The target is protein ElaA from Pseudomonadota: MTDWICKPHTGLTVPELYALLRLRAQVFVVEQQCCYQDLDGQDLQGATRHLLGWRDGQLAAYCRILDPAIRDGEVAIGRVITAPSARGQGLGHALIQQAMAQARLHWPGTPIYLSAQAHLRHYYGQHGFVAVTGEYLEDDIPHIGMRLDESA

Starting antibody Fv, numbered sequentially along each chain: VH: EVQLVQSGAEVKKPGASVKVSCKASGYTFTDYVMHWVRQAPGQGLEWIGGIYISEDKPKYRQKFQGRVTMTADTSTSTVYMELSSLRSEDTAVYYCARGNSDPTSSLSLSVFDVWGQGTLVTVSS VL: DVQVTQSPSSLSASVGDRVTITCRSSQSNPIDVDSNPVSWYLHKPGKAPQLLIYETSDRASGVPDRFSGSGSGTDFTLTISSLQPEDFATYYCMQLHYSHYTFGQGTKVEIK

Here is the predicted structure of the unmutated complex.
């Protein structure tokens, strides 16, 4: 059973902030072997929210939901992670559903955007995201911009 | 009509370089990725790398890093692949292939949908 | 280091036969195991490769209904329901893993 917590950055405790940054480093830097500045200065800006999924006292899932005031009037979901020990159990799908619900709750009527790794296009497509850009390199990994397809 | 037309066959000695061209027509050149794939005699297809034309950024398979250079000339809609320090095992047919990155297309962005006719490069002493 | 393995490496068949080719990836998606699709290509000697299937199961434009793809996770299948004379070729699956495209080693389909 996963305990989902979604907090504005001002509501994070120091242990919570450390846990999410540690998981990001483990996956995006160590596992992907990609040397880039993961701490991009946006984690503590505006009304940005952090979505944490806890299992048995361990952070098992995470994403960042950027305040649309920071980024062109769209809610940007990023830094989407499942911990290595929690993979293969559908947790990533639950994470995306929670992130979409939180984005709608806190910024109703605002478009939802995601820069997806290109090989995950079908994965995010299962949740209603559609490609809105061509393929581009982000941190030397092919990406596509995707937007949630919503009626009104 | 979308077309990729490659330069003609090349014969090279070991240690030389070869530069193969791929001229694109029938689509917006800068909206797509151009990939290079080769097939050595009796072997399967092997991805070499690709160039993200709008960003002027190549990405190479690790095996070729340091020996391959991919460039694009947007004024002529032409991609070039240069392979240096040639060895006999570099004898192959080299294909350019378009990576579909048009978000209005029904095709996946992770496929090679249009291919050039191939260029035979023979490396022999 | 991702490997994509096809089976069989070759087969002999007659016109009208049902043919099945499998493709297995050595790696899964770090978010979920079911989200990394394959594409399939047909290649005849002296010709350029031709896209047959993308997104695991979708036929490219002009590809006949006898070609179908399926699979998930690390295991994928191309099926030709009734082999035609023009289908004798080598077939390749391909995947993108992060920033690298990997082809399977190929399956040669020969006339019996």

All structures and effects on binding described here are computed estimates, and none has been tested by experiment.

## Light-chain I31W

Predicted affinity fell with light-chain I31W, and the starting design remained the baseline. In CDR-L1, the isoleucine had rested against target V80, L120 and Y123 while its backbone hydrogen-bonded to target T82. The tryptophan variant could not be placed reliably, so its contacts are unknown. The indole ring may have been too bulky for a site that accommodated a compact hydrocarbon side chain.

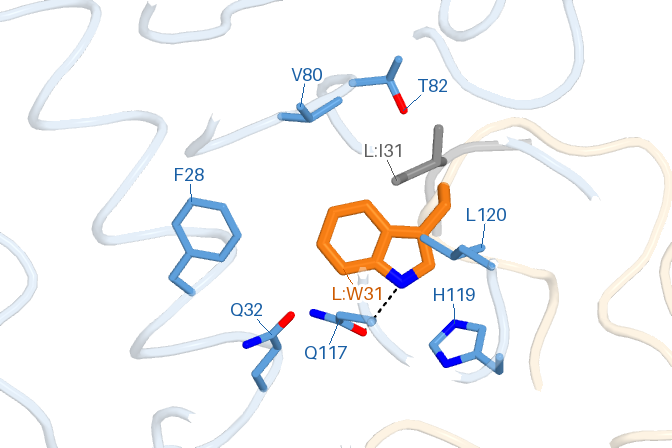
Light-chain I31W, with the old side chain in gray, the new one in orange and target residues, including V80, T82 and L120, in blue. Throughout, dashed lines are the polar contacts of just the one model drawn; only those that persist from model to model count as bonds in the text.

## Heavy-chain Y52S

The calculation strongly disfavored heavy-chain Y52S. This CDR-H2 tyrosine had hydrogen-bonded to target E135 and lain against E135, L137 and P142. No dependable binding geometry emerged for the serine variant. Serine keeps a hydroxyl but has neither the reach nor the broad face of the ring, so it probably could not fill either role.

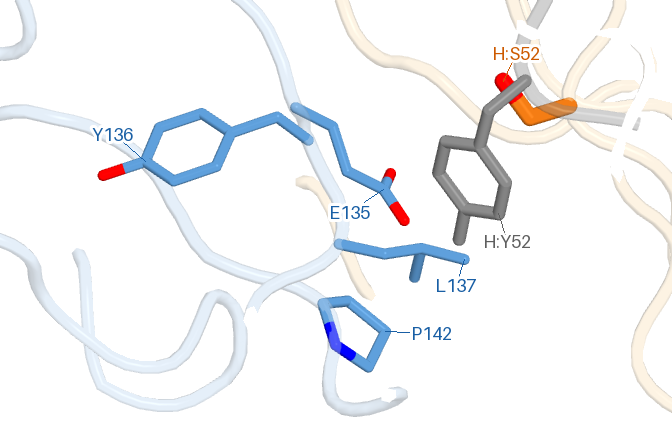
Heavy-chain Y52S beside target E135, Y136, L137 and P142.

## Light-chain V33N

Predicted binding was stronger with light-chain V33N, which became the baseline. The CDR-L1 valine had contacted G88 in a target loop, whereas asparagine only grazed R87 and G88. The gains appeared elsewhere: light-chain D32 formed a backbone-to-backbone hydrogen bond with target G88, light-chain N29 met target L120, and heavy-chain S101 hydrogen-bonded to the backbone of target E135. Asparagine tolerates more backbone conformations than beta-branched valine and may have let its neighbors settle more favorably.

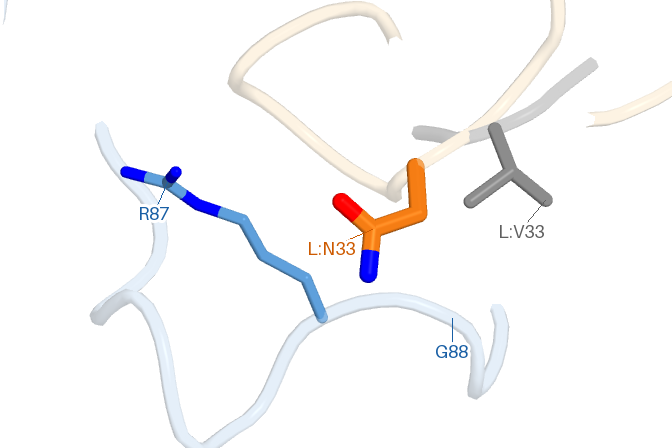
Light-chain V33N next to target R87 and G88.

## Light-chain N36S

Light-chain N36S left predicted affinity essentially unchanged and was not carried forward. At this CDR-L1 position, both asparagine and serine touched target H119 and hydrogen-bonded to it, with serine also bonding to its backbone. Elsewhere, light-chain N33 gained contact with target G88, and light-chain S99 lost contact with target P142. Either small polar side chain appeared adequate beside the histidine.

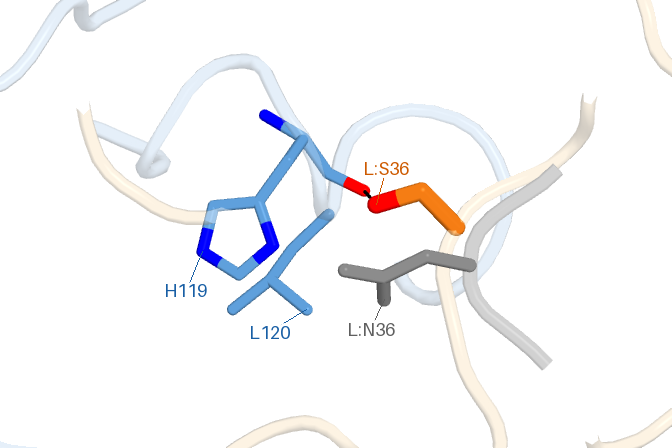
Light-chain N36S with target H119 and L120.

## Light-chain S99M

The calculation was indifferent to light-chain S99M, so serine stayed. Methionine in CDR-L3 touched target P142, just as serine had. Light-chain N33 picked up contact with target G88, while heavy-chain K59 lost its hydrogen bond to the backbone of target D140. The longer, more hydrophobic side chain found no new partner, which may explain the lack of benefit.

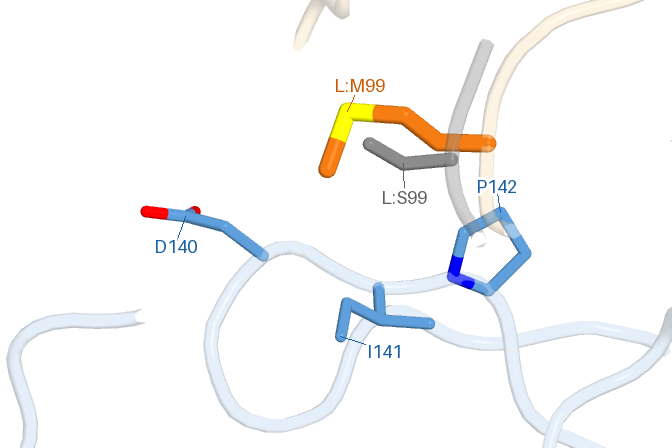
Light-chain S99M near target D140, I141 and P142.

## Heavy-chain E55I

Heavy-chain E55I was expected to reduce affinity and was set aside. The CDR-H2 glutamate had lain against target Y136 and hydrogen-bonded to the backbone of L137, both in a strand. The model gave no trustworthy placement for the variant. An isoleucine side chain cannot form hydrogen bonds, so a plausible cost was leaving that stretch of target backbone without its polar partner.

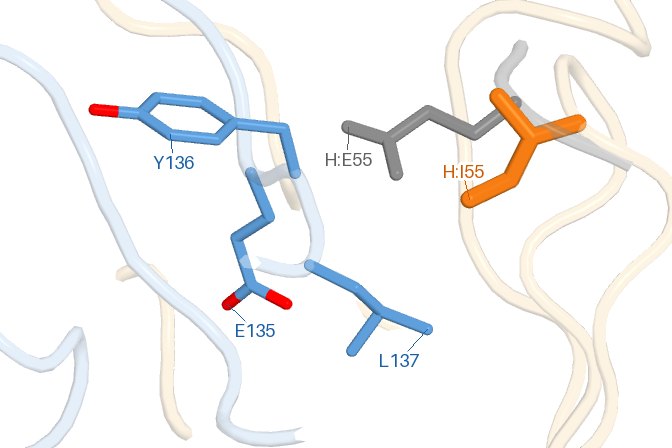
Heavy-chain E55I alongside target E135, Y136 and L137.

## Light-chain D32G

Predicted affinity fell sharply with light-chain D32G. In the baseline, this CDR-L1 aspartate hydrogen-bonded to the backbone of target G90, L91, G92 and H93, as well as to Y123. It also nestled against G90, G92 and Y123 and shared a backbone hydrogen bond with G88.

These contacts lie where a target loop enters a helix, suggesting that the carboxylate capped the free backbone amides at the helix's start. The glycine variant's binding geometry was uncertain, but glycine has no side chain to provide such a cap and may also have loosened the antibody loop.

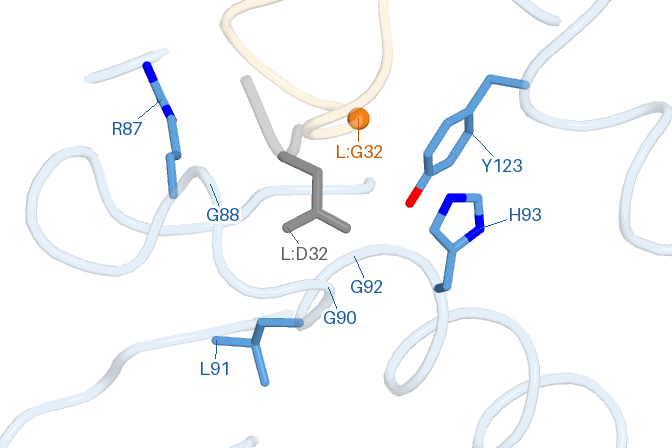
Light-chain D32G among target G88, G90, L91, G92, H93 and Y123.

## Light-chain L96T

With light-chain L96T, predicted binding was much weaker. Leucine in CDR-L3 had pressed against target loop residues A118 and H119, and the threonine variant yielded no reliable complex to compare. Threonine is shorter, more polar and branched closer to the backbone, so it probably could not cover the same surface.

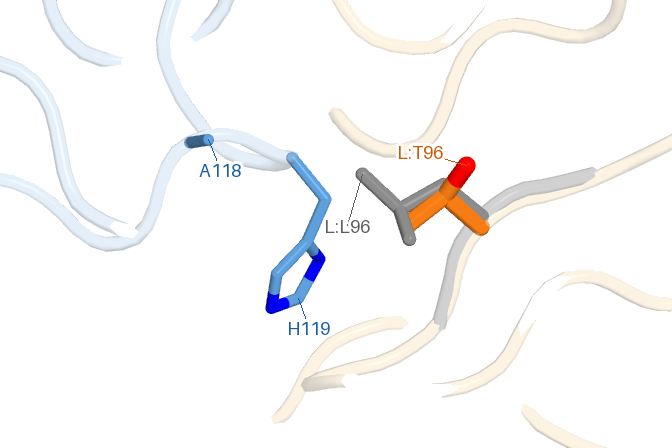
Light-chain L96T beside target A118 and H119.

## Heavy-chain G99L

Predicted affinity rose sharply with heavy-chain G99L, which joined light-chain V33N in the baseline. The CDR-H3 glycine had made no consistent contact with the target, whereas leucine reached target E135. Heavy-chain Y52 also gained contact with target Y136, and light-chain Y101 hydrogen-bonded to E135, although heavy-chain S101 lost its bond to that residue's backbone. Leucine may have filled a gap beside the glutamate and steadied the loop, helping nearby polar groups engage the carboxylate.

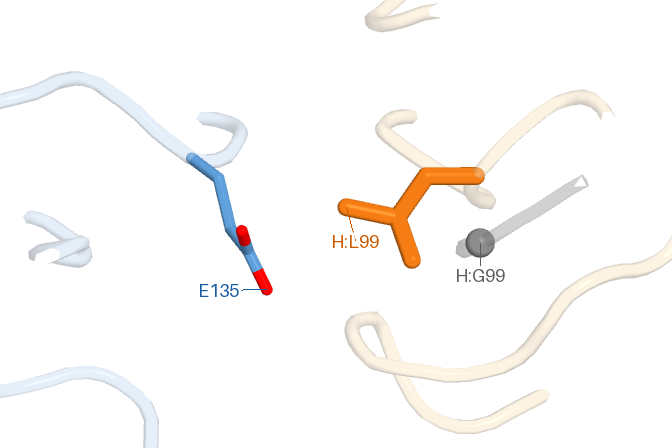
Heavy-chain G99L next to target E135.

## Light-chain P37S

Light-chain P37S was disfavored by the calculation. The CDR-L1 proline had leaned on H122 in a target helix, while serine made no lasting contact. The neighboring light-chain residues shifted too: D32 and N36 lost hydrogen bonds to target G88 and H119, respectively, S35 replaced D34 against target Y123, and P30 gained a backbone hydrogen bond to target T82. Proline's rigid ring probably both supplied a contact surface and held the loop in shape.

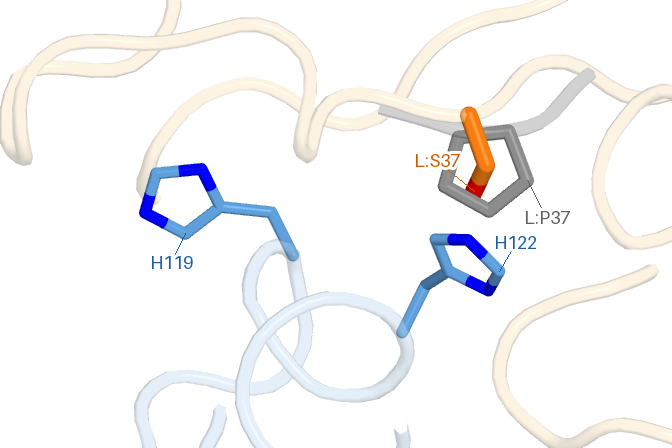
Light-chain P37S with target H119 and H122.

## Heavy-chain K59D

Heavy-chain K59D made predicted binding weaker. The CDR-H2 lysine had sat against target D140, forming a salt bridge with it and a hydrogen bond to its backbone. Aspartate touched only target L137. The penalty likely came from losing those interactions and bringing a negative charge near an acidic target loop.

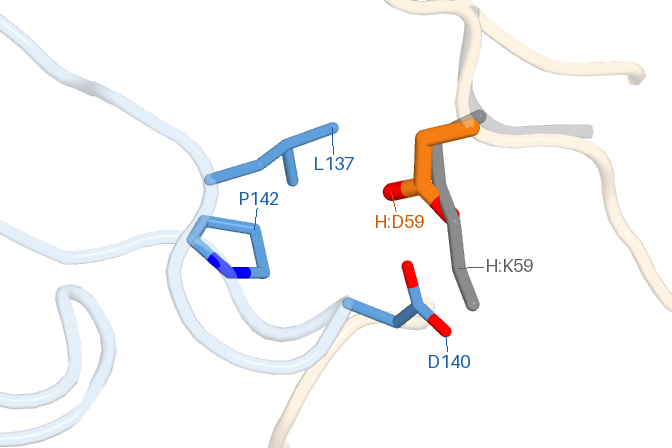
Heavy-chain K59D near target L137, D140 and P142.

## Light-chain I31W on the updated baseline

Light-chain I31W, now tested in the presence of light-chain V33N and heavy-chain G99L, was again expected to reduce affinity. Isoleucine had contacted target G92, L120 and Y123 and made a backbone hydrogen bond to T82. Tryptophan instead met target V80 and bonded backbone to backbone with G88.

Nearby in the light chain, D32 gained contact with target H93 but lost its bond to G88, N29 left target L120, and N36 lost its bond to target H119. The large ring seemed to fit only by displacing the loop from its established partners.

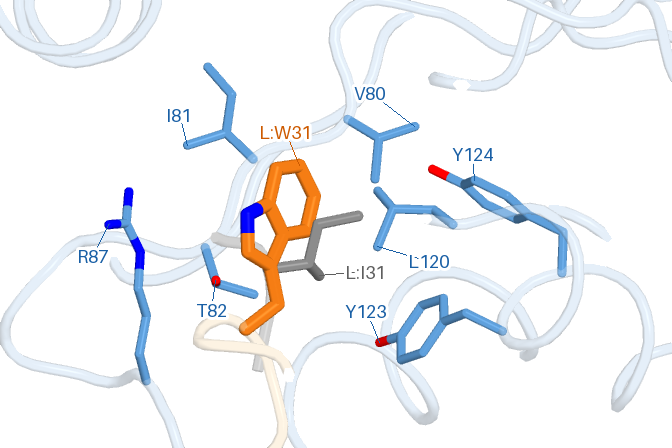
Light-chain I31W among target V80, T82, R87, L120 and Y123.

## Light-chain S99G

Predicted affinity fell with light-chain S99G. Serine's contact with target P142 dwindled to a glancing one, and target H119 lost both its contact with light-chain P30 and its hydrogen bond to light-chain N36. Since methionine had been tolerated on an earlier baseline, the position may simply need a side chain, either to touch P142 or to limit the flexibility of CDR-L3.

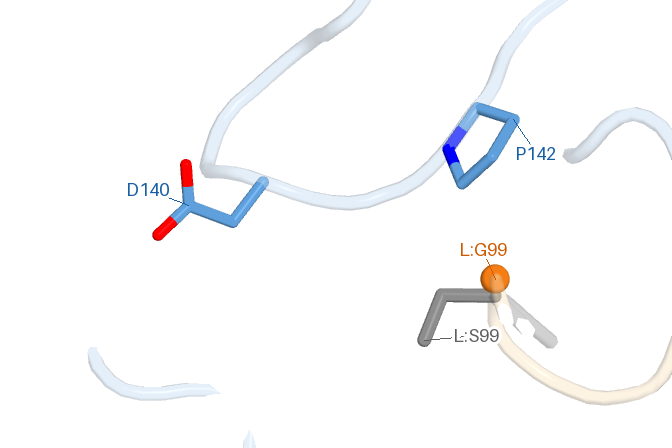
Light-chain S99G beside target D140 and P142.

## Heavy-chain E55Q

The calculation favored heavy-chain E55Q, and the substitution entered the baseline. Glutamine preserved glutamate's contact with target Y136 and its hydrogen bond to the L137 backbone, and also settled against L137. The neutral amide has the same reach, can both donate and accept hydrogen bonds, and may suit a region bearing target E135 and D140 better than a carboxylate does. Isoleucine had also removed the charge yet was disfavored, suggesting that shape and hydrogen bonding mattered as well.

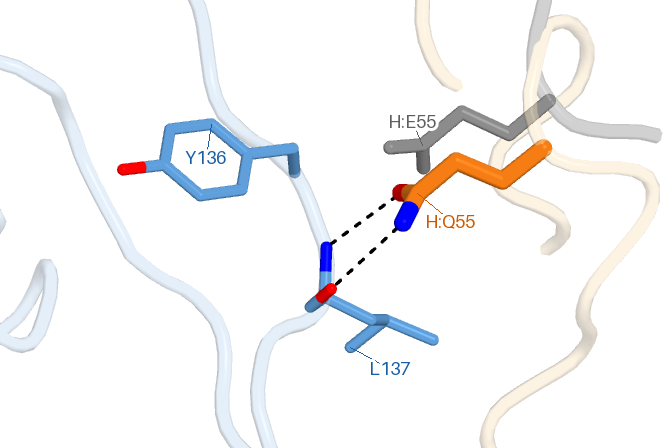
Heavy-chain E55Q alongside target Y136 and L137.

## Heavy-chain T104S

Predicted binding was about the same with heavy-chain T104S, and threonine was retained. Neither residue made persistent contact with the target from this CDR-H3 position, although heavy-chain L109 gained contact with target R121 in the variant. The threonine methyl group apparently contributed little.

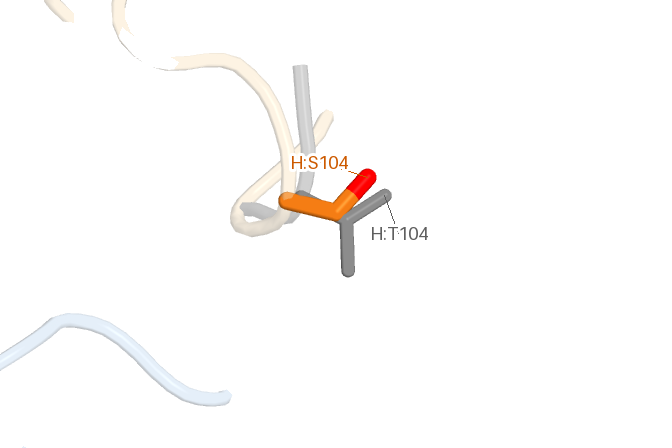
Heavy-chain T104S, with no target residue close enough to be drawn.

## Light-chain Y98G

Predicted affinity held roughly steady with light-chain Y98G, which was not adopted. The CDR-L3 tyrosine had contacted target Q32, Q117 and H119, whereas glycine made a backbone hydrogen bond to H119. Heavy-chain L109 gained contact with target G134, and light-chain N36 lost its bond to H119. Either the new interactions offset the missing ring, or the ring had contributed less than its contacts suggested.

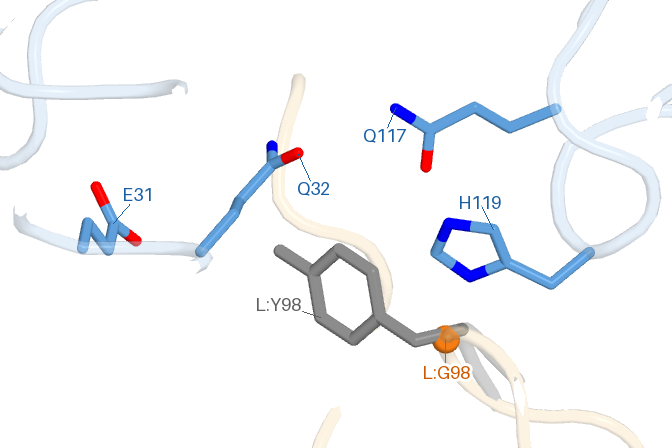
Light-chain Y98G with target E31, Q32, Q117 and H119.

## The resulting design

The best design overall combined light-chain V33N with heavy-chain G99L+E55Q. Its predicted binding was much stronger than that of the starting design, and its interface was modeled with confidence.

Final sequence: VH: EVQLVQSGAEVKKPGASVKVSCKASGYTFTDYVMHWVRQAPGQGLEWIGGIYISQDKPKYRQKFQGRVTMTADTSTSTVYMELSSLRSEDTAVYYCARLNSDPTSSLSLSVFDVWGQGTLVTVSS VL: DVQVTQSPSSLSASVGDRVTITCRSSQSNPIDNDSNPVSWYLHKPGKAPQLLIYETSDRASGVPDRFSGSGSGTDFTLTISSLQPEDFATYYCMQLHYSHYTFGQGTKVEIK

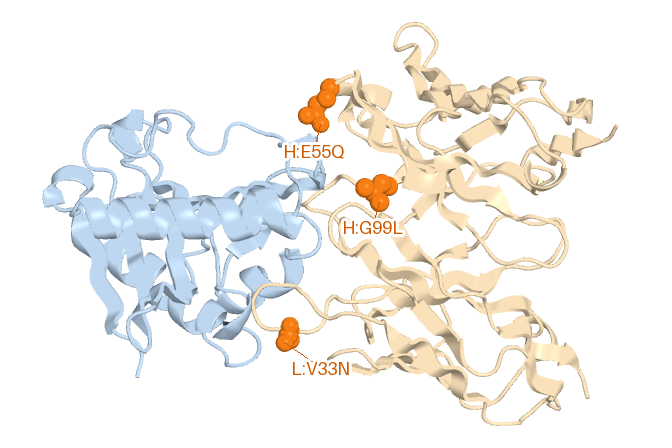
The whole final complex, with the target in pale blue, the binder in pale orange and the side chains that differ from the start as orange spheres.

## What the predictions favor against ElaA

Along the target segment from E135 to P142, the predictions favored surrounding E135 with both nonpolar surface and hydrogen-bonding groups. Heavy-chain Y52 and L99 supplied the surface, while heavy-chain Y52 and S110 and light-chain Y101 supplied the bonds. Heavy-chain position 55 did best with a neutral, polar glutamine at the target L137 backbone, and heavy-chain position 59 with a positive lysine facing target D140.

The light chain covered the region around target G88 to H93 and A118 to Y123. The favored light-chain residues were a compact hydrophobic isoleucine at 31, an aspartate at 32 facing the start of the helix, asparagine over valine at 33, proline at 37 and leucine at 96. Light-chain N36S, Y98G and S99M and heavy-chain T104S were each tolerated, suggesting some freedom at those positions.

In the light chain, the calculations argued against tryptophan at 31, glycine at 32 or 99, and small polar replacements at 37 or 96. In the heavy chain, they argued against removing the ring at 52, placing a branched hydrophobic side chain at 55, or reversing the charge at 59.